The starting design is a 90-residue minibinder that lays its first and third helices against a hemerythrin-like domain-containing protein from Ktedonobacteria. All structures and effects described here are computed predictions, untested in the lab.

Starting design: MKKISKEDLRIALRIVFRIIRLPFLRSEDGKIVLNLSYRLINAIISFFAGDDSEEFIRAMDAFLEYFSSYDHDELKENIKKLREILEKSI

Target: MLTEEQINTIALLSDEVLYREAVAFMRQLLEEEDCEPLPMSQIQGLHAISLSLSYQELRRFVAHQNERNWPRDKENIKVFYKKLKEYMESMQKKRLKNEFHLLSDQGGPRQVIAQTEELMALLMAEFIQHLAAENSYLLAVQKQQSRQKKASSSRSK

A model of the two together, with the target as the first chain:
């Protein structure tokens, strides 16, 4: 069970860190990996899994997405889940303790594992919420740009 | 011609996703809220891209009506902000 201080820290991190990192995550996907945002069905599915607040379910879902044979026209989905897996592993293995100081030193190994999974479930729900918001924004902008290019090309020629 | 600025679009989407995350909604109405929210999100995207306002109005009305009876300060504040942004675009 998480302390009031841990819960308050997660809320603060959501607004001050996780939002910026979600925007950066999506920017890197588009600009560095040359990948489009996820289709809405994919981001909605990921978001729904995160809201169960079961890190085991989320981790298994993300692992399954990484194991799938995505066709070439869906490479963006493969790259997205690879990067999401890396983000999750970095948070779990290093950042919870070393950067955010969210892990209690009290209790035995089983309590540390349970605490880690509770923290990861909450943090990833926040991060994925921000990813979904940014993904939706980027899809809207791309759809508008595509419509404007078609209208302009059709009329100006 | 755009009816929602990119800045207002980003703000509106963030508000919808913030409402989805509210803990008291998750435990009781989570599936309904999620479905209403994604209907609205898809409608906002299509309307911003130039589609007509029919589905946008229907999705917005369904979303706002669902929360109209809730007496929760954070929800009320977010709904007020969302309504102001979305309705001025009609």
């Amino acid at each position: 069970m998480l302390t009031e201080e841990q819960i308050n820290t997660i809320a603060l991190l959501s607004d001050e860190v996780l939002y910026r990192e979600a925007v950066a995550f999506m920017r890197q996907l588009l600009e560095e990996e040359d990948c489009e945002p996820l289709p809405m069905s994919q981001i909605q599915g990921l978001h729904a899994i995160s809201l169960s607040l079961s890190y085991q379910e989320l981790r298994r879902f993300v692992a399954h997405q990484n194991e799938r044979n995505w066709p070439r026209d869906k490479e963006n989905i493969k790259v997205f889940y690879k990067k999401l897996k890396e983000y999750m592993e970095s948070m779990q293995k290093k950042r919870l303790k070393n950067e955010f100081h969210l892990l209690s030193d009290q209790g035995g190994p089983r309590q540390v594992i349970a605490q880690t999974e509770e923290l990861m479930a909450l943090l990833m729900a926040e991060f994925i919420q921000h990813l979904a918001a940014e993904n939706s924004y980027l899809l809207a902008v791309q759809k508008q740009q595509s419509r404007q290019k078609k209208a302009s090309s059709s009329r100006s020629k | 011609m755009k009816k929602i600025s990119k800045e207002d679009l980003r703000i509106a989407l963030r508000i919808v996703f913030r409402i989805i995350r509210l803990p008291f909604l998750r435990s009781e109405d989570g599936k309904i809220v999620l479905n209403l929210s994604y209907r609205l999100i898809n409608a906002i995207i299509s309307f911003f891209a130039g589609d007509d306002s029919e589905e946008f109005i229907r999705a917005m009305d369904a979303f706002l009506e669902y929360f109209s009876s809730y007496d929760h300060d954070e929800l009320k504040e977010n709904i007020k902000k969302l309504r102001e942004i979305l309705e001025k675009s009609i």

On the binder's first helix, L13 rests against target S136 and Y137, and F17 against target H47, A132 and A133. Nearby, R10, R18 and R21 pair with target E134, D15 and E126, respectively. The third helix runs from Y38 and I41, beside target M40, to F48, against target A140, V141 and Q144.

Problem: What happens with I to N at position 20 and S to D at position 46?

Solution: Predicted binding is improved. Binder N20 lies against target H47 as isoleucine did, while D46 turns a hydrogen bond with target K143 into a salt bridge. Charge pairing plausibly helps, though neither substitution is tested alone. Both enter the working design, the base for subsequent variants.

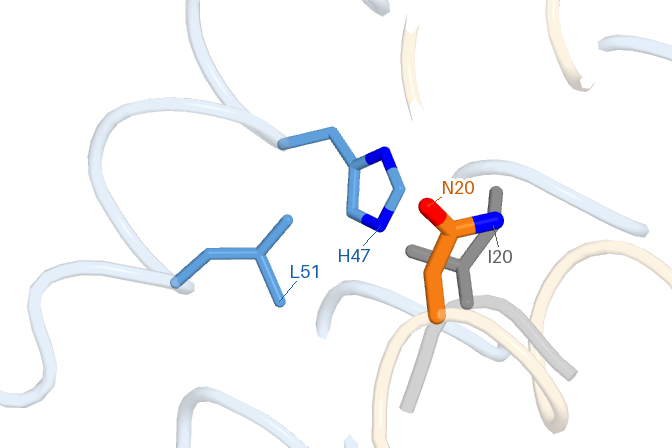
I to N at position 20 near target H47 and L51, with the old side chain gray, the new one orange and target residues blue. Here and below, any dashes link polar atoms that lie close in one sampled model; the text goes by what most predictions agree on, which may be fewer bonds.

Problem: What comes of R to S at position 21 and Y to T at position 38?

Solution: Predicted binding is essentially unchanged, so the working design stays. Binder S21 trades the salt bridge with target E126 for hydrogen bonds to target H47 and Q129. T38 gives up the ring's contacts but hydrogen-bonds to target Q44. The gains may offset the losses.

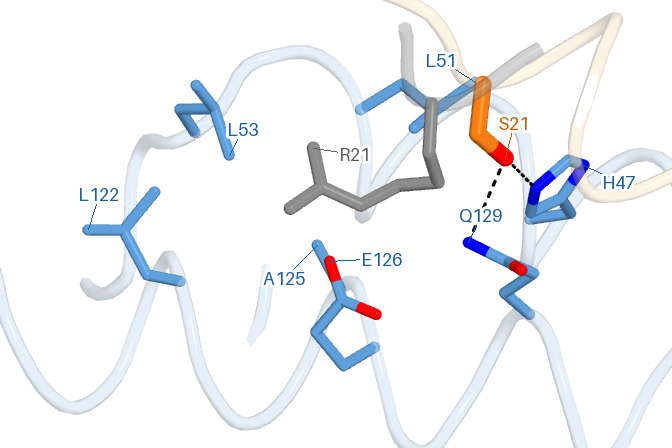
R to S at position 21, with target H47, E126 and Q129.

Problem: How about K to Y at position 6, R to D at position 18 and I to M at position 41?

Solution: The result is a large predicted loss. Binder Y6 leaves target Y137 and V141 for a hydrogen bond to Q144, and M41 extends its contacts to target Q44 and S136. D18 loses the salt bridge to target D15 and may repel that acid, though its share of the loss is unknown.

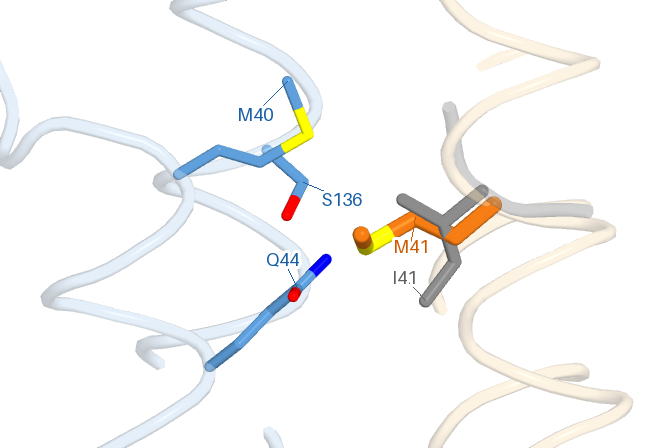
I to M at position 41, with target M40, Q44 and S136.

Problem: What follows from L to K at position 13 and I to N at position 41?

Solution: Predicted binding falls sharply, and the binder cannot be placed reliably. Its L13 had covered target S136 and Y137, and I41 had met target M40. Charged or polar groups may suit these packing positions poorly, but there are no dependable new contacts to inspect.

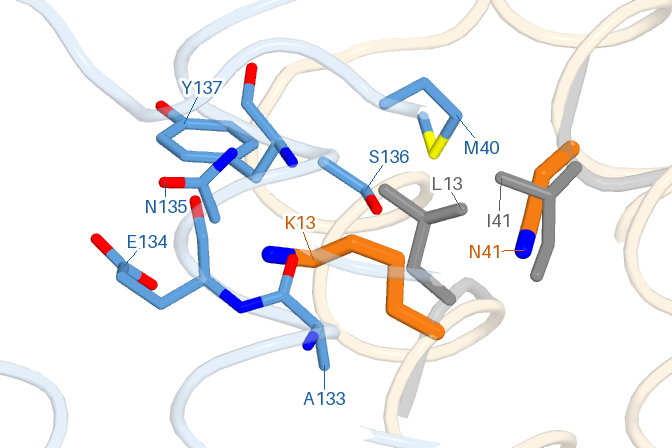
L to K at position 13 and I to N at position 41, overlaid on the earlier pose, with target M40, S136 and Y137.

Problem: What do K to P at position 6, R to K at position 18 and N to Y at position 42 do?

Solution: Predicted binding holds level, and the variant is set aside. Binder P6 only grazes target Y137, and K18 loses the bridge to target D15. Perhaps in compensation, Y42 settles against target M40, which asparagine hardly reached, and hydrogen-bonds to target Q44.

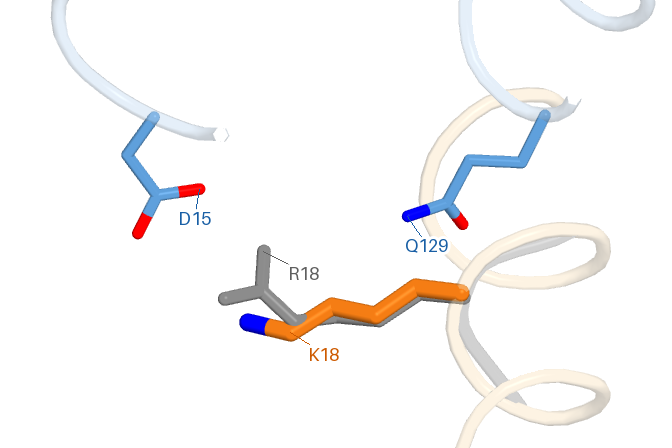
R to K at position 18, with target D15 and Q129.

Problem: What about R to F at position 10, Y to N at position 38 and N to Y at position 42?

Solution: Predicted binding is greatly reduced. Binder F10 meets target Y19 and Y137 but cannot keep arginine's bridge to E134. Y42 takes over contacts with target M40, Q44 and H47 that the smaller N38 largely surrenders. The binder also shifts, pulling its L13 off target S136 and Y137, which may add to the cost.

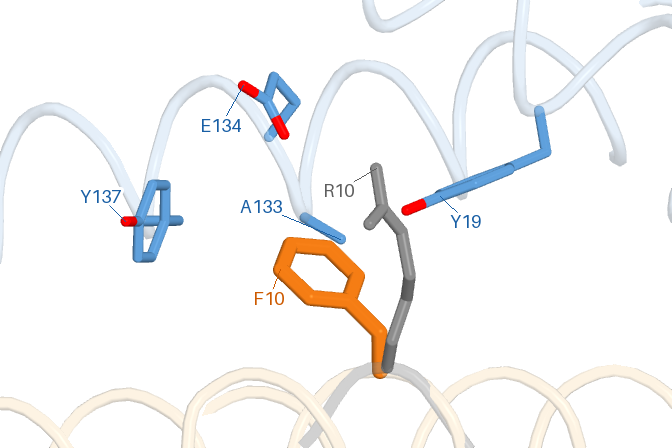
R to F at position 10, with target Y19, E134 and Y137 and the old binder overlaid on the new pose.

Problem: How does the design fare with R to M at position 14, F to S at position 17 and N to F at position 42?

Solution: It suffers a large predicted loss. Binder M14 moves from target Y19 to Q129, and F42 lies against target M40 and Q44. S17 hydrogen-bonds to target H47 but leaves A132 and A133, probably a poor exchange for nonpolar packing. Binder R18 also loses its salt bridge.

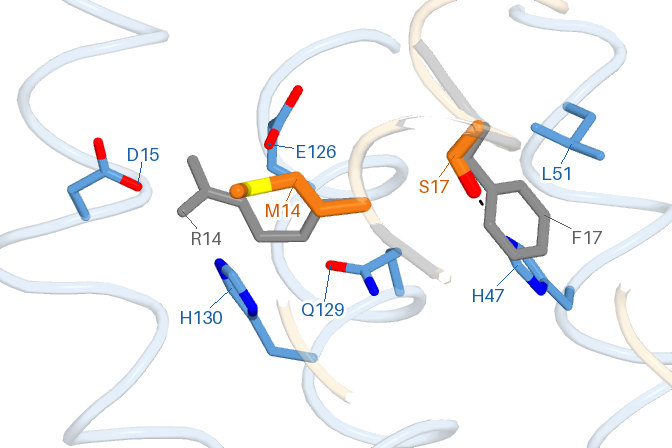
F to S at position 17 and R to M at position 14, with target H47 and Q129 and the old binder overlaid on the new pose.

Problem: What is the effect of R to T at position 18 and D to E at position 46?

Solution: Predicted binding is reduced. The longer binder E46 pairs with target R147 as well as K143, but T18 loses target D15 and only brushes Q129. The added charge pairing is apparently not enough.

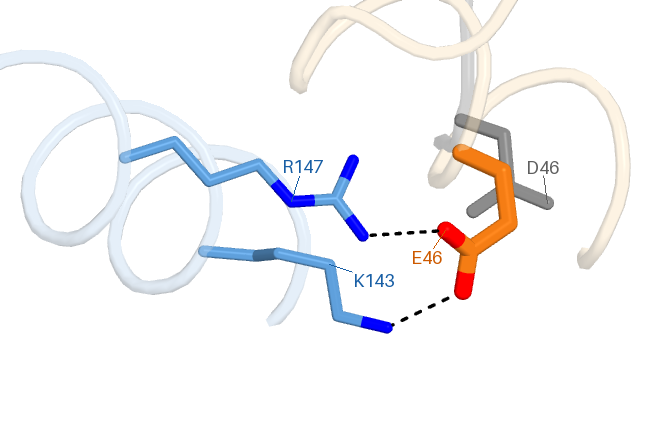
D to E at position 46, with target K143 and R147.

Problem: Where do F to I at position 17, R to A at position 21 and I to V at position 45 lead?

Solution: Predicted binding is about the same, and nothing is carried forward. Binder I17 still covers target H47, A132 and A133, and V45 still meets target A140, while A21 drops the bridge to target E126. Neither that bridge nor an aromatic ring at position 17 seems essential.

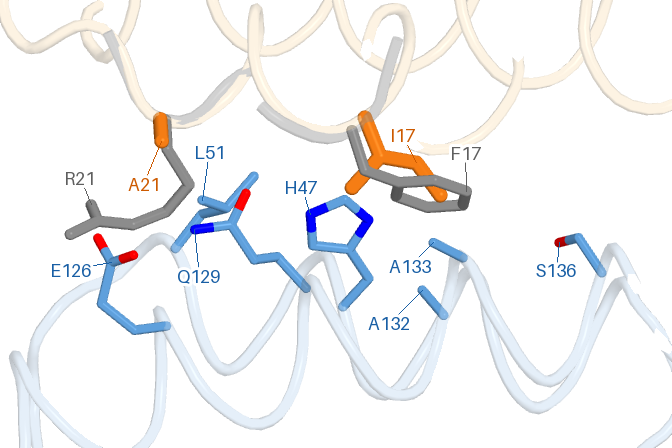
F to I at position 17 and R to A at position 21, with target H47, E126, A132 and A133.

Problem: What happens with R to L at position 14 and Y to M at position 38?

Solution: The pair gives a predicted loss. Binder L14 contacts target A133 instead of Y19. M38 keeps target Q44 but loses M40 and H47, and it lacks the hydroxyl that lets tyrosine hydrogen-bond. Either substitution could be responsible.

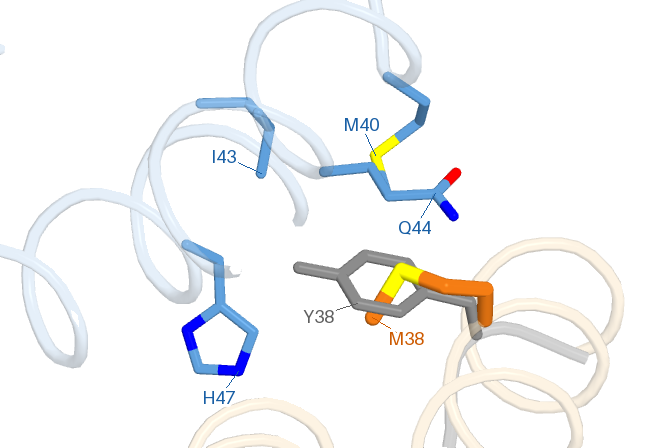
Y to M at position 38, with target M40, Q44 and H47.

Problem: How about F to R at position 17, N to Q at position 20 and I to W at position 41?

Solution: Predicted binding drops steeply, with no trustworthy bound arrangement to explain why. Binder R17 would bring charge to target A132 and A133, and W41 might crowd target M40. Q20, a longer amide where asparagine met target H47, looks milder.

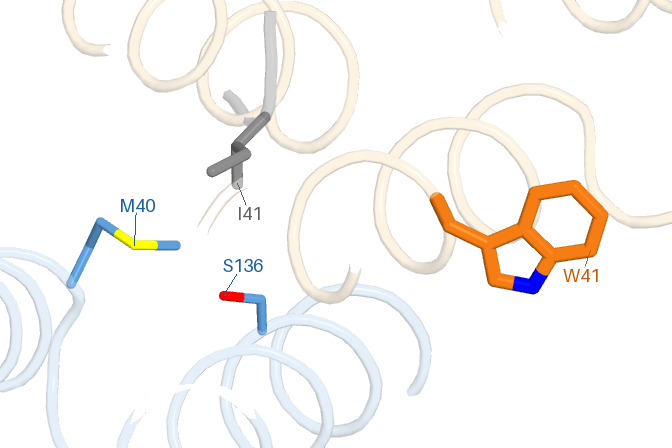
I to W at position 41, overlaid on the earlier pose, with target M40 and S136.

Problem: What comes of R to D at position 14, F to W at position 17 and R to N at position 18?

Solution: A large predicted loss follows. Binder D14 loses target Y19 and finds no stable partner, N18 loses target D15, and W17 keeps target H47 and A133 but not A132. Making this helix more negative near the target's D15 is a plausible liability.

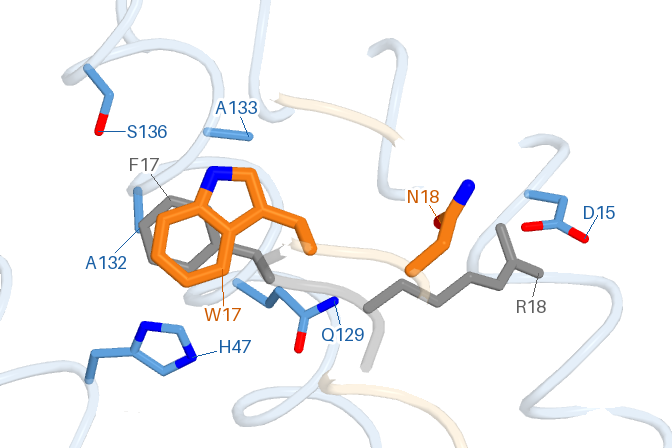
F to W at position 17 and R to N at position 18, with target D15, H47, Q129 and A133.

Problem: What do D to E at position 46 and A to R at position 49 do?

Solution: They reduce predicted binding. The small binder A49 fitted against target K143, Q144 and R147. Arginine instead hydrogen-bonds to the backbone of target L139 and brings its positive charge near R147, probably causing repulsion. Binder E46 holds no lasting contact here, so the bridge to target K143 goes too.

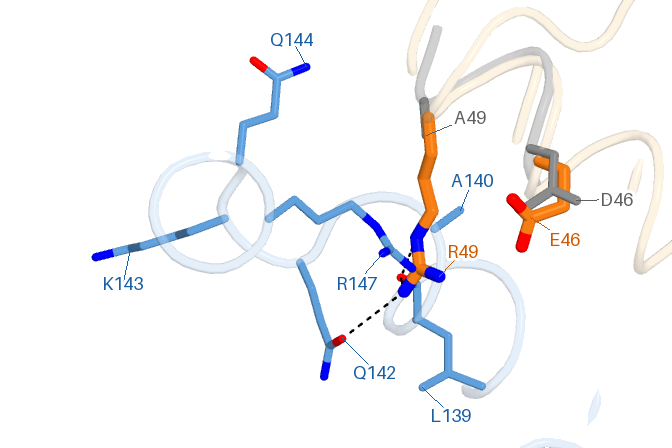
A to R at position 49 and D to E at position 46, with target L139, K143 and R147.

Problem: What about N to L at position 20 and D to E at position 46?

Solution: This is a predicted loss. Binder L20 stays against target H47, and E46 bridges to target K143 and R147, but binder D51 loses its own bridge to R147. The acids may compete in this variant, though the contacts do not settle the cause.

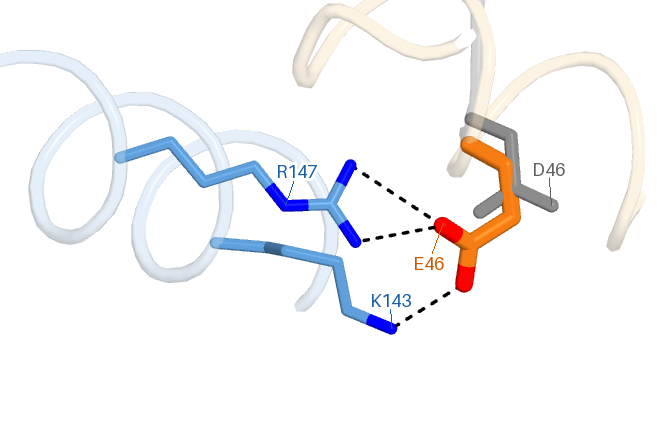
D to E at position 46, beside target K143 and R147.

Problem: What follows from R to Q at position 18 and F to L at position 48?

Solution: Predicted binding is much reduced. The neutral binder Q18 loses the bridge to target D15, while L48 leaves target V141 and merely skims A140 and Q144. Other variants lose that bridge at less cost, which suggests, without proving it, that the broad ring matters.

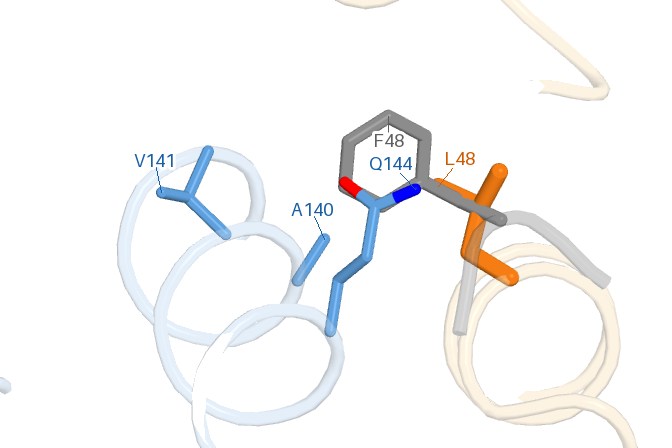
F to L at position 48, with target A140, V141 and Q144.

Problem: How does the design fare with K to V at position 6, R to V at position 10 and F to H at position 17?

Solution: Predicted binding declines. Both valines touch target Y137, but the contact with target V141 and the bridge to E134 are gone. Binder H17 keeps phenylalanine's partners and adds hydrogen bonds to target S136 and the A132 backbone, apparently without making up the difference.

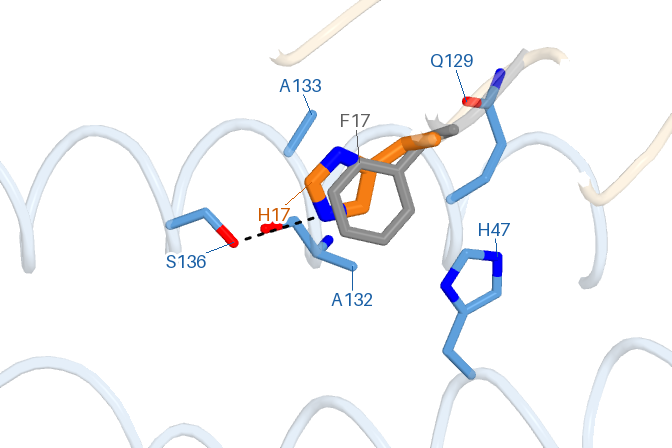
F to H at position 17, with target H47, A132, A133 and S136.

Problem: What is the effect of L to A at position 9, R to D at position 21 and N to Y at position 42?

Solution: The variant brings a predicted gain and becomes the working design. Binder A9 lets go of target Y137. D21 exchanges the bridge to target E126 for hydrogen bonds to H47 and Q129 and contact with L51. Binder Y42 rests on target M40 and hydrogen-bonds to Q44. A short hydrogen-bond acceptor and a far-reaching ring plausibly suit these sites, but no substitution can be credited alone.

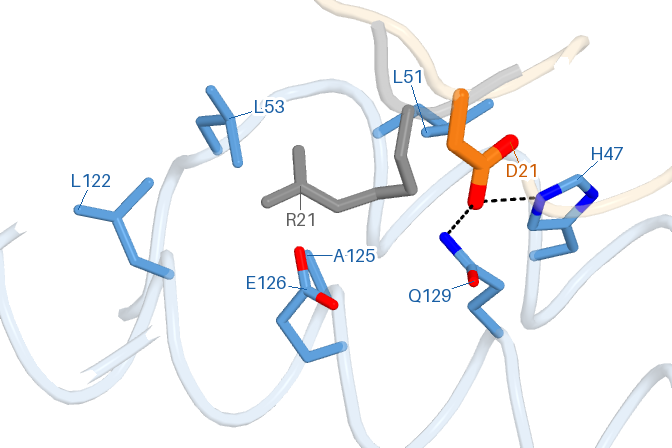
R to D at position 21, with target H47, L51, E126 and Q129.

This working design is the best overall in predicted binding. It carries L to A at position 9, I to N at position 20, R to D at position 21, N to Y at position 42 and S to D at position 46.

Final design: MKKISKEDARIALRIVFRINDLPFLRSEDGKIVLNLSYRLIYAIIDFFAGDDSEEFIRAMDAFLEYFSSYDHDELKENIKKLREILEKSI

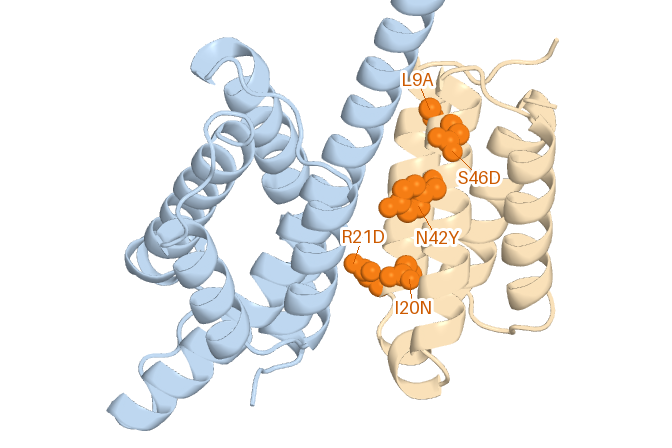
The final complex, with the target pale blue, the binder pale orange and side chains that differ from the start as orange spheres.

Because every variant combines substitutions, this target's preferences are inferences. The predictions favor nonpolar side chains at the heart of the interface: binder L13 against target Y137, phenylalanine or isoleucine at 17 over target A132 and A133, isoleucine or valine at 45 on target A140, and F48 across target A140, V141 and Q144. Around target M40, Q44, H47 and Q129, they favor groups that both pack and hydrogen-bond, such as binder Y38, Y42 and D21.

They also favor matched charges, with binder R10 and R18 facing target E134 and D15, and binder D46 and D51 facing target K143 and R147. Binder R14, I41 and D46 are worth keeping, since every variant replacing one shows a predicted loss. The changes to avoid are charge at 13 or 17, a small polar residue at 17, acids at 14 or 18, a smaller side chain at 48 and positive charge at 49.